Mutants of a minibinder against a type III secretion system chaperone

The target was a type III secretion system chaperone from Enterobacterales.

Target sequence: MLYSETVEKLAEFYPLHPIQSDGHSHSTWFIPENHSLPLTLVWGDEKKDGISAILALGRFPEELDGKIPLELLTINLMMAASGGPKFSYSRSSSMLTLISPLSSSLIEDSNIYAIRDAINALIDKSHQARLHMENEGIKLSENQE

Starting binder sequence: RYTRLQRIVINLALVMVMLGNSPEEREAMKRSILRYIRYEAKKSGEDPKDAERVFMKHLKRLQ

The two are predicted to dock like this:
């Protein structure tokens, strides 16, 4: 419940749409400004796992230079050293995502501005990730026309 | 052909398949998306049934 109360305060900054089952909410989402894909916040039960921020970047093309997956894994290693967001891939949707954990200490302190800053940093990093992918010749698919 | 809302809900169907790990989670996500559609359609003046139809069609294709 602490996490859901903290996330409800984030509604001051973002147009959150809760996902609820049996009166309990374990995730919420919104479409960042000028995006067509959602940022989703997911939390577990009352475990000390924190909140995961998941930002969809687009569908990954089937035909890729074999270097690209290795490059993404290399960036993930660098991000692990700095605590930054990591790339992830979903087979069921072919979706490339950026995932950022929000520290449990950050959430327990109820520092809503630091949480907002972490979410905004993820959004900013997604712009950098898209530019990097474009520079590598990778075109992620979105249903924008 | 598709409005902006309709394009967004196609993307939401993809994310629902990506993140919905159980029937209960997928149903909760669907309800949240349907509420979003009604809210956004009211703002844009669109008939919400049009975006709901597009969403359900694409969700069905993904499953």
């Amino acid at each position: 419940m602490l996490y859901s109360e903290t996330v409800e305060k984030l509604a001051e900054f973002y147009p959150l749409h809760p996902i609820q089952s049996d009166g309990h909410s374990h995730s919420t989402w919104f479409i960042p400004e000028n995006h067509s894909l959602p940022l989703t916040l997911v939390w577990g039960d009352e475990k000390k796992d924190g909140i995961s921020a998941i930002l969809a970047l687009g569908r990954f093309p089937e035909e890729l230079d074999g270097k690209i997956p290795l490059e993404l894994l290399t960036i993930n290693l660098m991000m692990a050293a700095s605590g930054g967001p990591k790339f992830s891939y979903s087979r069921s949707s072919s979706m490339l995502t950026l995932i950022s954990p929000l520290s449990s200490s950050l959430i327990e302190d109820s520092n809503i501005y630091a949480i907002r800053d972490a979410i905004n940093a993820l959004i900013d990093k997604s712009h950098q990730a898209r530019l990097h992918m474009e520079n590598e010749g990778i075109k992620l698919s979105e249903n924008q026309e | 052909r598709y409005t902006r809302l309709q394009r967004i809900v196609i993307n939401l169907a993809l994310v629902m398949v990506m993140l919905g790990n159980s029937p209960e989670e997928r149903e909760a996500m669907k309800r949240s998306i349907l509420r979003y559609i009604r809210y956004e359609a009211k703002k844009s003046g669109e008939d919400p049934k049009d975006a709901e139809r597009v969403f359900m069609k694409h969700l069905k294709r993904l499953q």

All target–binder complexes were modeled, and the binding outcomes drawn from them are predictions rather than measurements.

The first mutant carried V17I, in helix 1 of the binder, where Val17 lay against the target's Ser92. The prediction was a large reduction in binding. No reliable complex was obtained, and the valine's modest contact did not explain such sensitivity to one added methyl group.

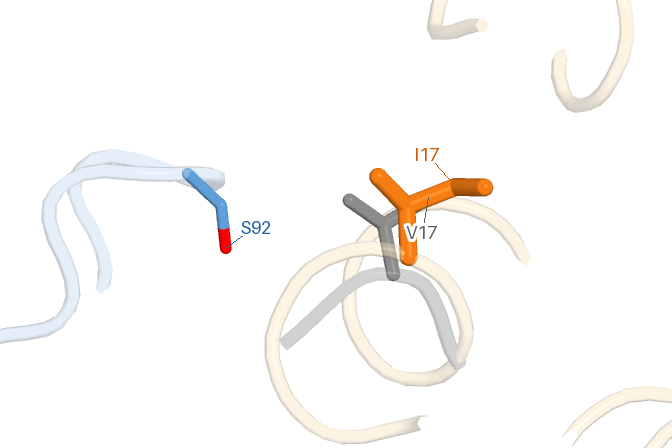
V17I overlaid on the baseline pose near target Ser92, with the old side chain gray, the new one orange and target residues blue. The close-ups each come from a single predicted structure, whose polar contacts are dashed; only those that persist from model to model count as bonds in the text.

R35Y replaced a helix 2 arginine that hydrogen-bonded to the backbone of target Pro18. All told, this mutant was predicted to bind more weakly. Tyr35 made no lasting contact, probably because its rigid ring could not reproduce the reach of arginine's flexible hydrogen-bond donor.

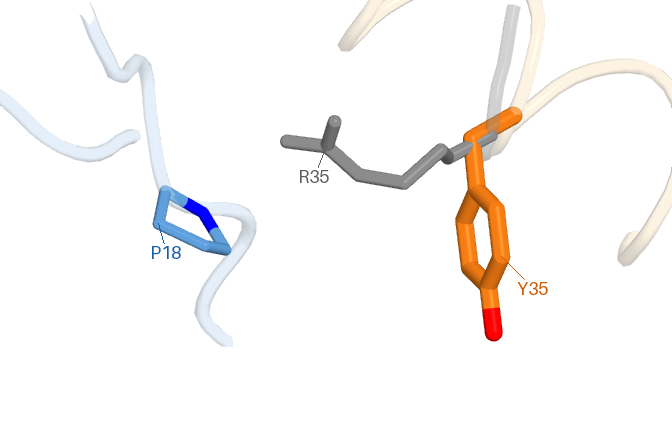
R35Y beside target Pro18.

L12Y, L14N and R31K were introduced together. In helix 1, Leu12 rested on target Trp29 and Pro38, and Leu14 on target Arg59 and Met95; in helix 2, Arg31 hydrogen-bonded to the backbone of target Gln20. The combination badly hurt predicted binding. With no dependable pose, crowding at position 12 and lost hydrophobic contact at 14 remained possible but inseparable causes.

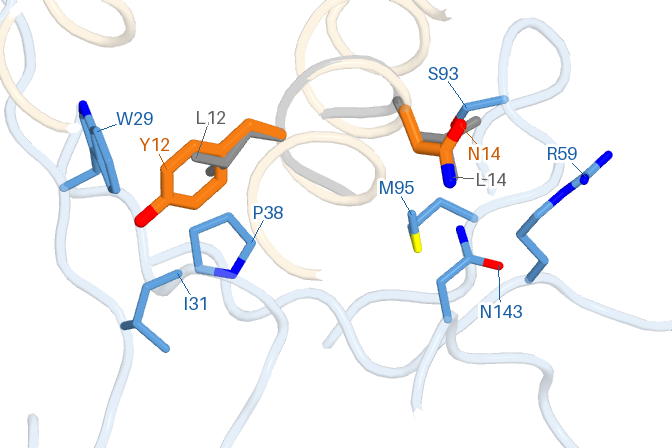
L12Y and L14N overlaid on the baseline pose, with target Trp29, Pro38, Arg59 and Met95.

The next mutant combined I10H, M18W and S32D. Ile10 grazed target Asn143, Met18 packed against target Ser90, Met95 and Thr97, and Ser32 touched target Ile19 while hydrogen-bonding to Trp29 and the Pro18 backbone. Predicted binding was severely impaired, and no placement was convincing. Tryptophan may have been too bulky, or aspartate unable to donate serine's hydrogen bond, but neither was tested alone.

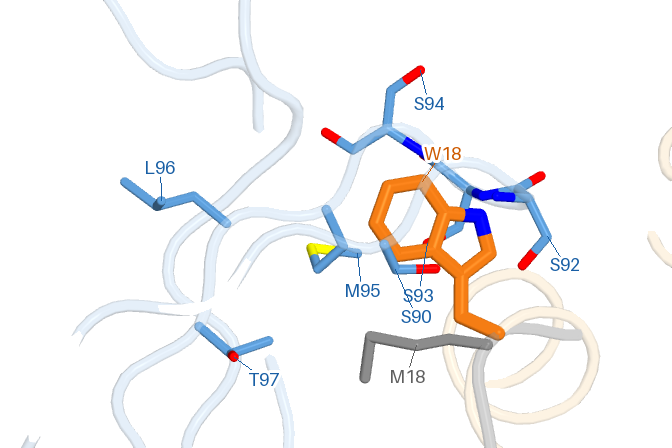
M18W overlaid on the baseline pose near target Ser90, Met95 and Thr97.

M29F altered a helix 2 methionine that lay on target Ile19. The prediction was enhanced binding, and this mutant became the baseline. Phe29 kept the Ile19 contact and also reached target Trp29, although binder Val17 lost touch with target Ser92. The aromatic ring probably covered this hydrophobic patch of the target's strands more fully.

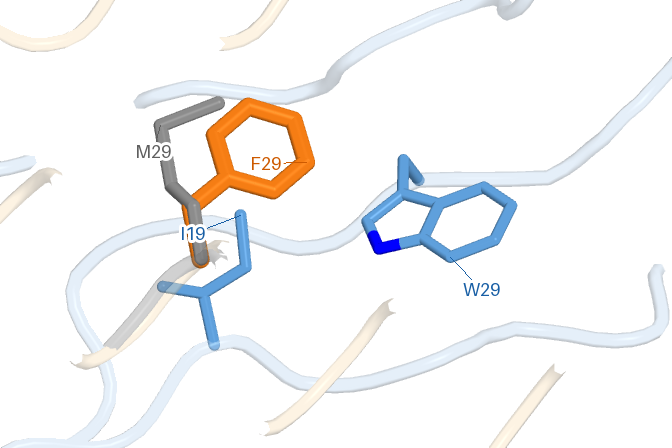
M29F with target Ile19 and Trp29.

I8R, N11H and R61K followed. In helix 1, Ile8 packed against target Ile31 and Ser36, while Asn11 touched target Leu37 and hydrogen-bonded to the Ser36 side chain and the Ser36 and Glu142 backbones. Arg61, in helix 3, had no stable partner. Overall, much weaker binding was predicted. Arg8 retained target Ile31 and bonded to the His35 backbone, but binder Arg4 lost its own bond there. His11 lay against target Leu37 and Asn143 without asparagine's hydrogen bonds, a plausible though unisolated cause.

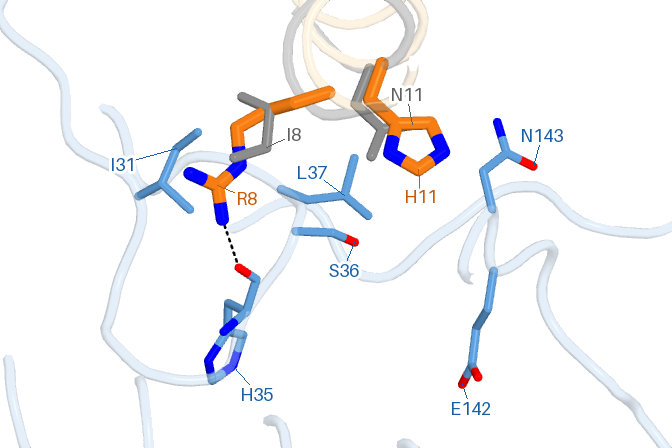
N11H and I8R with target Ile31, His35, Ser36, Leu37, Glu142 and Asn143.

L14A, F29Y and R31M changed the residues contacting target Arg59 and Met95, Ile19 and Trp29, and the Gln20 backbone, respectively. Together they greatly harmed predicted binding, leaving no trustworthy pose. Alanine offered less surface, tyrosine brought a hydroxyl to a hydrophobic patch, and methionine lacked arginine's donor groups; any could have contributed.

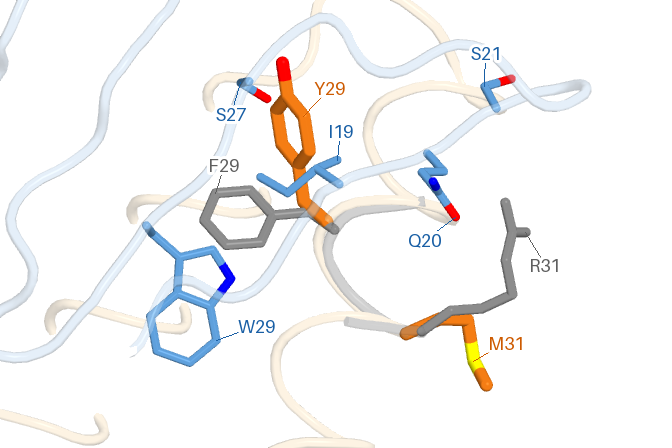
F29Y and R31M overlaid on the baseline pose near target Ile19, Gln20 and Trp29.

L12E, R31H and I33Q affected the leucine on target Trp29 and Pro38, the arginine bonded to target Gln20, and a helix 2 isoleucine that skimmed target Trp29. In modeled binding, this mutant was greatly impaired. It could not be placed reliably. Burying a carboxylate against nonpolar rings would be costly, although the other mutations may also have mattered.

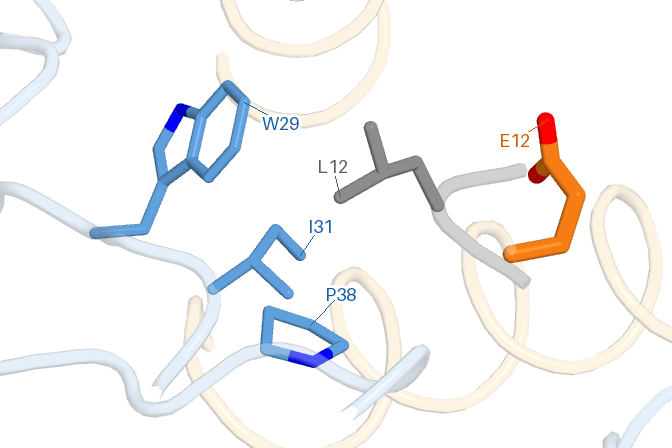
L12E overlaid on the baseline pose, with target Trp29, Ile31 and Pro38.

L14Y replaced only the leucine lying on target Arg59 and Met95. The prediction was essentially no effect on binding, so the baseline was kept. Tyr14 hydrogen-bonded to target Arg59 and packed against it and Ser93, while binder Val17 regained target Ser92. These gains may have merely offset the lost Met95 contact.

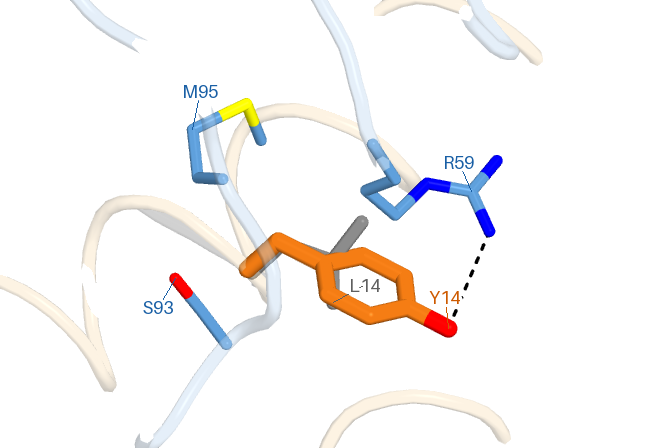
L14Y with target Arg59, Ser93 and Met95.

R7Q, R35E and Y36S were then combined. Arg7 touched target Asn143, Arg35 bonded to the target's Pro18 backbone, and Tyr36 covered target His17 and Trp29. Taken together, the mutant was expected to bind far more weakly, and its pose was unresolved. Losing both a hydrogen-bond donor and an aromatic ring from helix 2 offered a possible explanation.

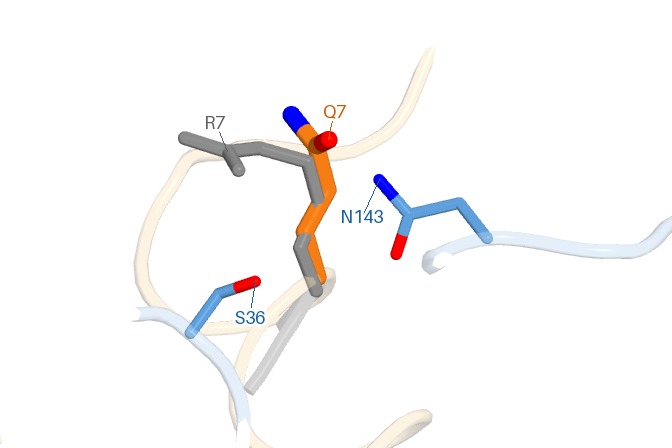
R7Q overlaid on the baseline pose near target Ser36 and Asn143.

G20S lay in the loop following helix 1, where Gly20 made no persistent target contact. It sharply hurt predicted binding, and no credible complex emerged. Contacts did not explain this; the turn may have required a backbone conformation that favors glycine.

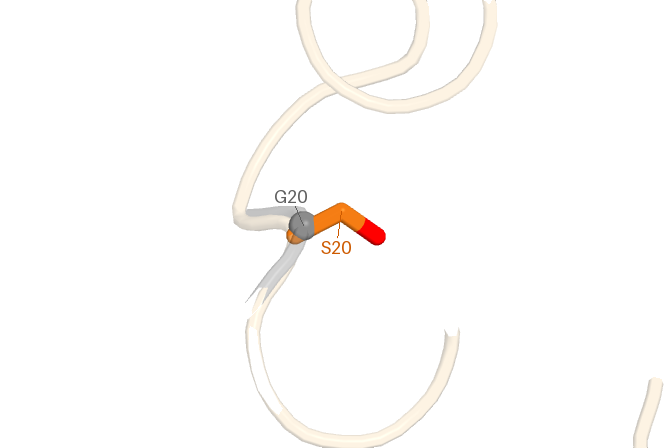
G20S overlaid on the baseline pose, with no target residue close enough to be drawn.

M18A shortened the helix 1 side chain that met target Ser90, Met95 and Thr97. Predicted binding was about unchanged, and the baseline stood. Ala18 only brushed target Ser90, Ser92, Ser93 and Met95. Binder Leu14 and Val17 picked up target Ser93 and Ser92, respectively, while Asn11 lost its bond to target Glu142. Closer approach of the helix may have compensated for the missing methionine.

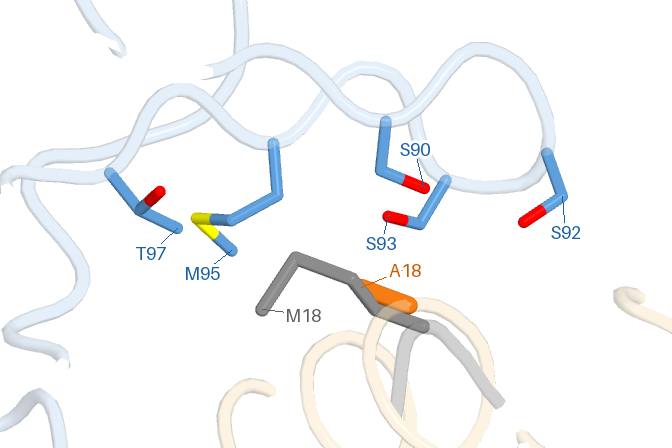
M18A with target Ser90, Ser92, Ser93, Met95 and Thr97.

V15W enlarged a helix 1 valine seated on target Pro38. The prediction was strongly reduced binding. Trp15 reached target Pro38, Thr40, Ile54, Ala56 and Thr97, hydrogen-bonding to Thr40, and binder Leu14 gained target Ser93. However, binder Asn11 lost its bond to the target's Ser36 side chain, and Met18 left target Thr97. Despite its extensive contacts, the indole probably pushed the helix out of position.

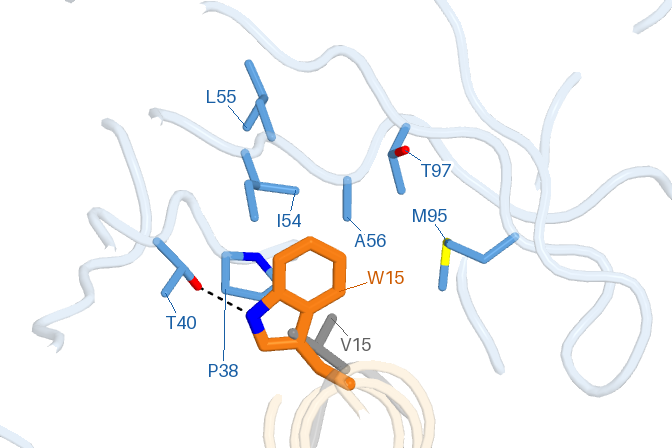
V15W with target Pro38, Thr40, Ile54, Ala56 and Thr97.

L14Y and M18A were next joined by E24K. Leu14 contacted target Arg59 and Met95, Met18 contacted target Ser90, Met95 and Thr97, and Glu24, in helix 2, had no regular partner. All told, stronger binding was predicted, and this mutant became the baseline. Lys24 formed a salt bridge with target Asp22. Tyr14 packed against and hydrogen-bonded to target Arg59 and Ser93, the latter through a backbone bond. Ala18 made only light contact, Val17 met target Ser92 and Ser93, and Asn11 lost target Glu142. Because L14Y and M18A were individually neutral, the gain could have reflected the new charge pairing, cooperation between tyrosine and alanine, or both.

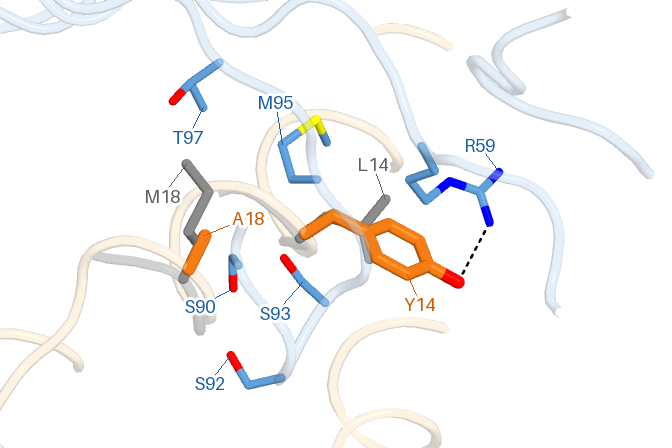
L14Y and M18A with target Arg59, Ser90, Ser92, Ser93, Met95 and Thr97.

N21P, R31Q and P48A followed. Of the original residues, only Arg31 engaged the target, at the Gln20 backbone; Asn21 lay in a loop and Pro48 in helix 3. The set hurt predicted binding. None of the replacements held a target contact. Glutamine was probably too short to keep the bond, though the proline changes could also have altered the fold.

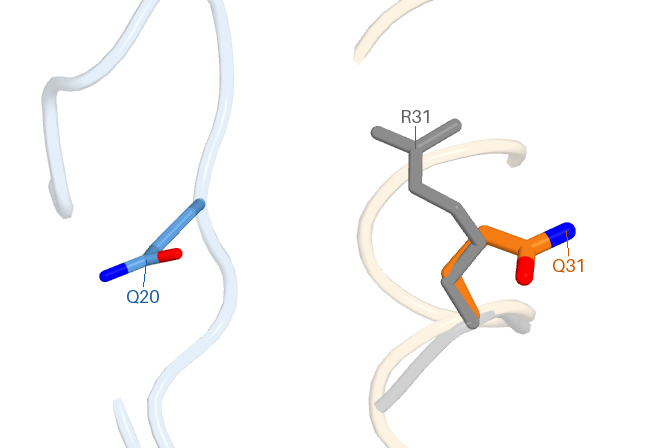
R31Q beside target Gln20.

A18F replaced the alanine that lightly touched target Ser90, Ser92, Ser93 and Met95. Binding was predicted to be impaired. Phe18 packed against target Ser90, Met95 and Thr97, but binder Tyr14 lost its hydrogen bonds to target Arg59 and Ser93, and Val17 lost target Ser92. The ring apparently held helix 1 away from that loop.

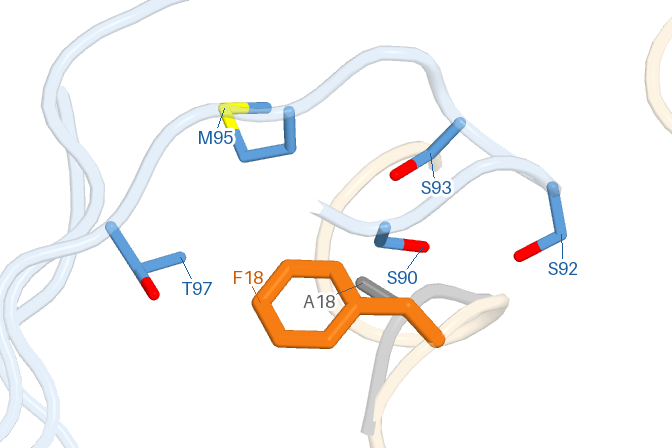
A18F with target Ser90, Ser92, Ser93, Met95 and Thr97.

R38K in helix 2, with A51L and H58E in helix 3, changed residues without sustained target contacts. The prediction was no appreciable change in binding, and the baseline was retained. The replacements likewise stayed off the target, which probably explained the tolerance, although binder Tyr14 gained contact with target Met95.

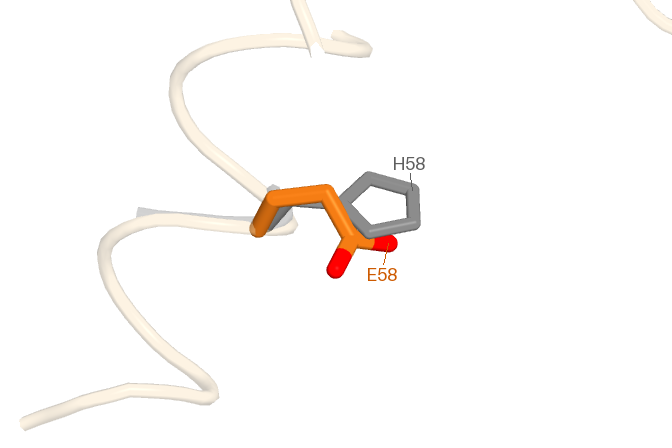
H58E, with no target residue close enough to be drawn.

R4N, R31Q and Y36V replaced the arginines bonded to the backbones of target His35 and Gln20, and the tyrosine on target His17 and Trp29. Altogether, this mutant was predicted to bind far more weakly and gave no reliable pose. Shortening all these side chains probably removed anchors from both helices, but their contributions could not be separated.

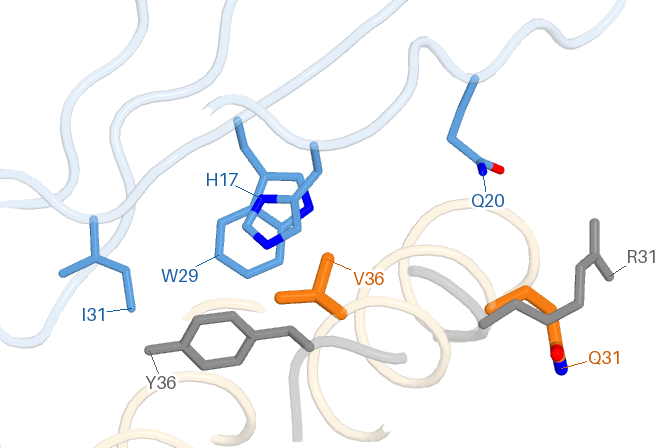
Y36V and R31Q overlaid on the baseline pose, with target His17, Gln20, Trp29 and Ile31.

The best design carried L14Y, M18A, E24K and M29F. Its interface was modeled with confidence, and its predicted binding was far better than that of the starting binder.

Final binder sequence: RYTRLQRIVINLAYVMVALGNSPKEREAFKRSILRYIRYEAKKSGEDPKDAERVFMKHLKRLQ

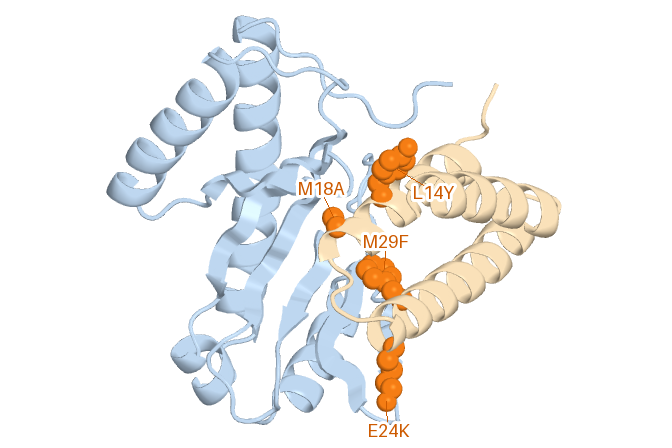
The final complex, with the target pale blue, the binder pale orange and side chains differing from the start shown as orange spheres.

The predictions favored hydrophobic coverage of target Ile19, Trp29 and Pro38, supplied by binder Phe29, Leu12, Val15 and Tyr36, with Ile8 and Leu19 on target Ile31 and Ile54. Around this core they favored hydrogen bonds from binder Arg4, Asn11, Arg31 and Ser32 to the target backbone, although these residues and several core ones were changed only in combination. Tyr14 beside target Arg59 and Ser93, a small residue at 18 and Lys24 opposite target Asp22 were favored as a set. The predictions argued against tryptophan at binder position 15, a bulky ring at 18, isoleucine at 17, serine in place of Gly20 and tyrosine in place of Arg35. Added bulk was favored where it extended a hydrophobic patch, and disfavored where it cost neighboring residues their hydrogen bonds.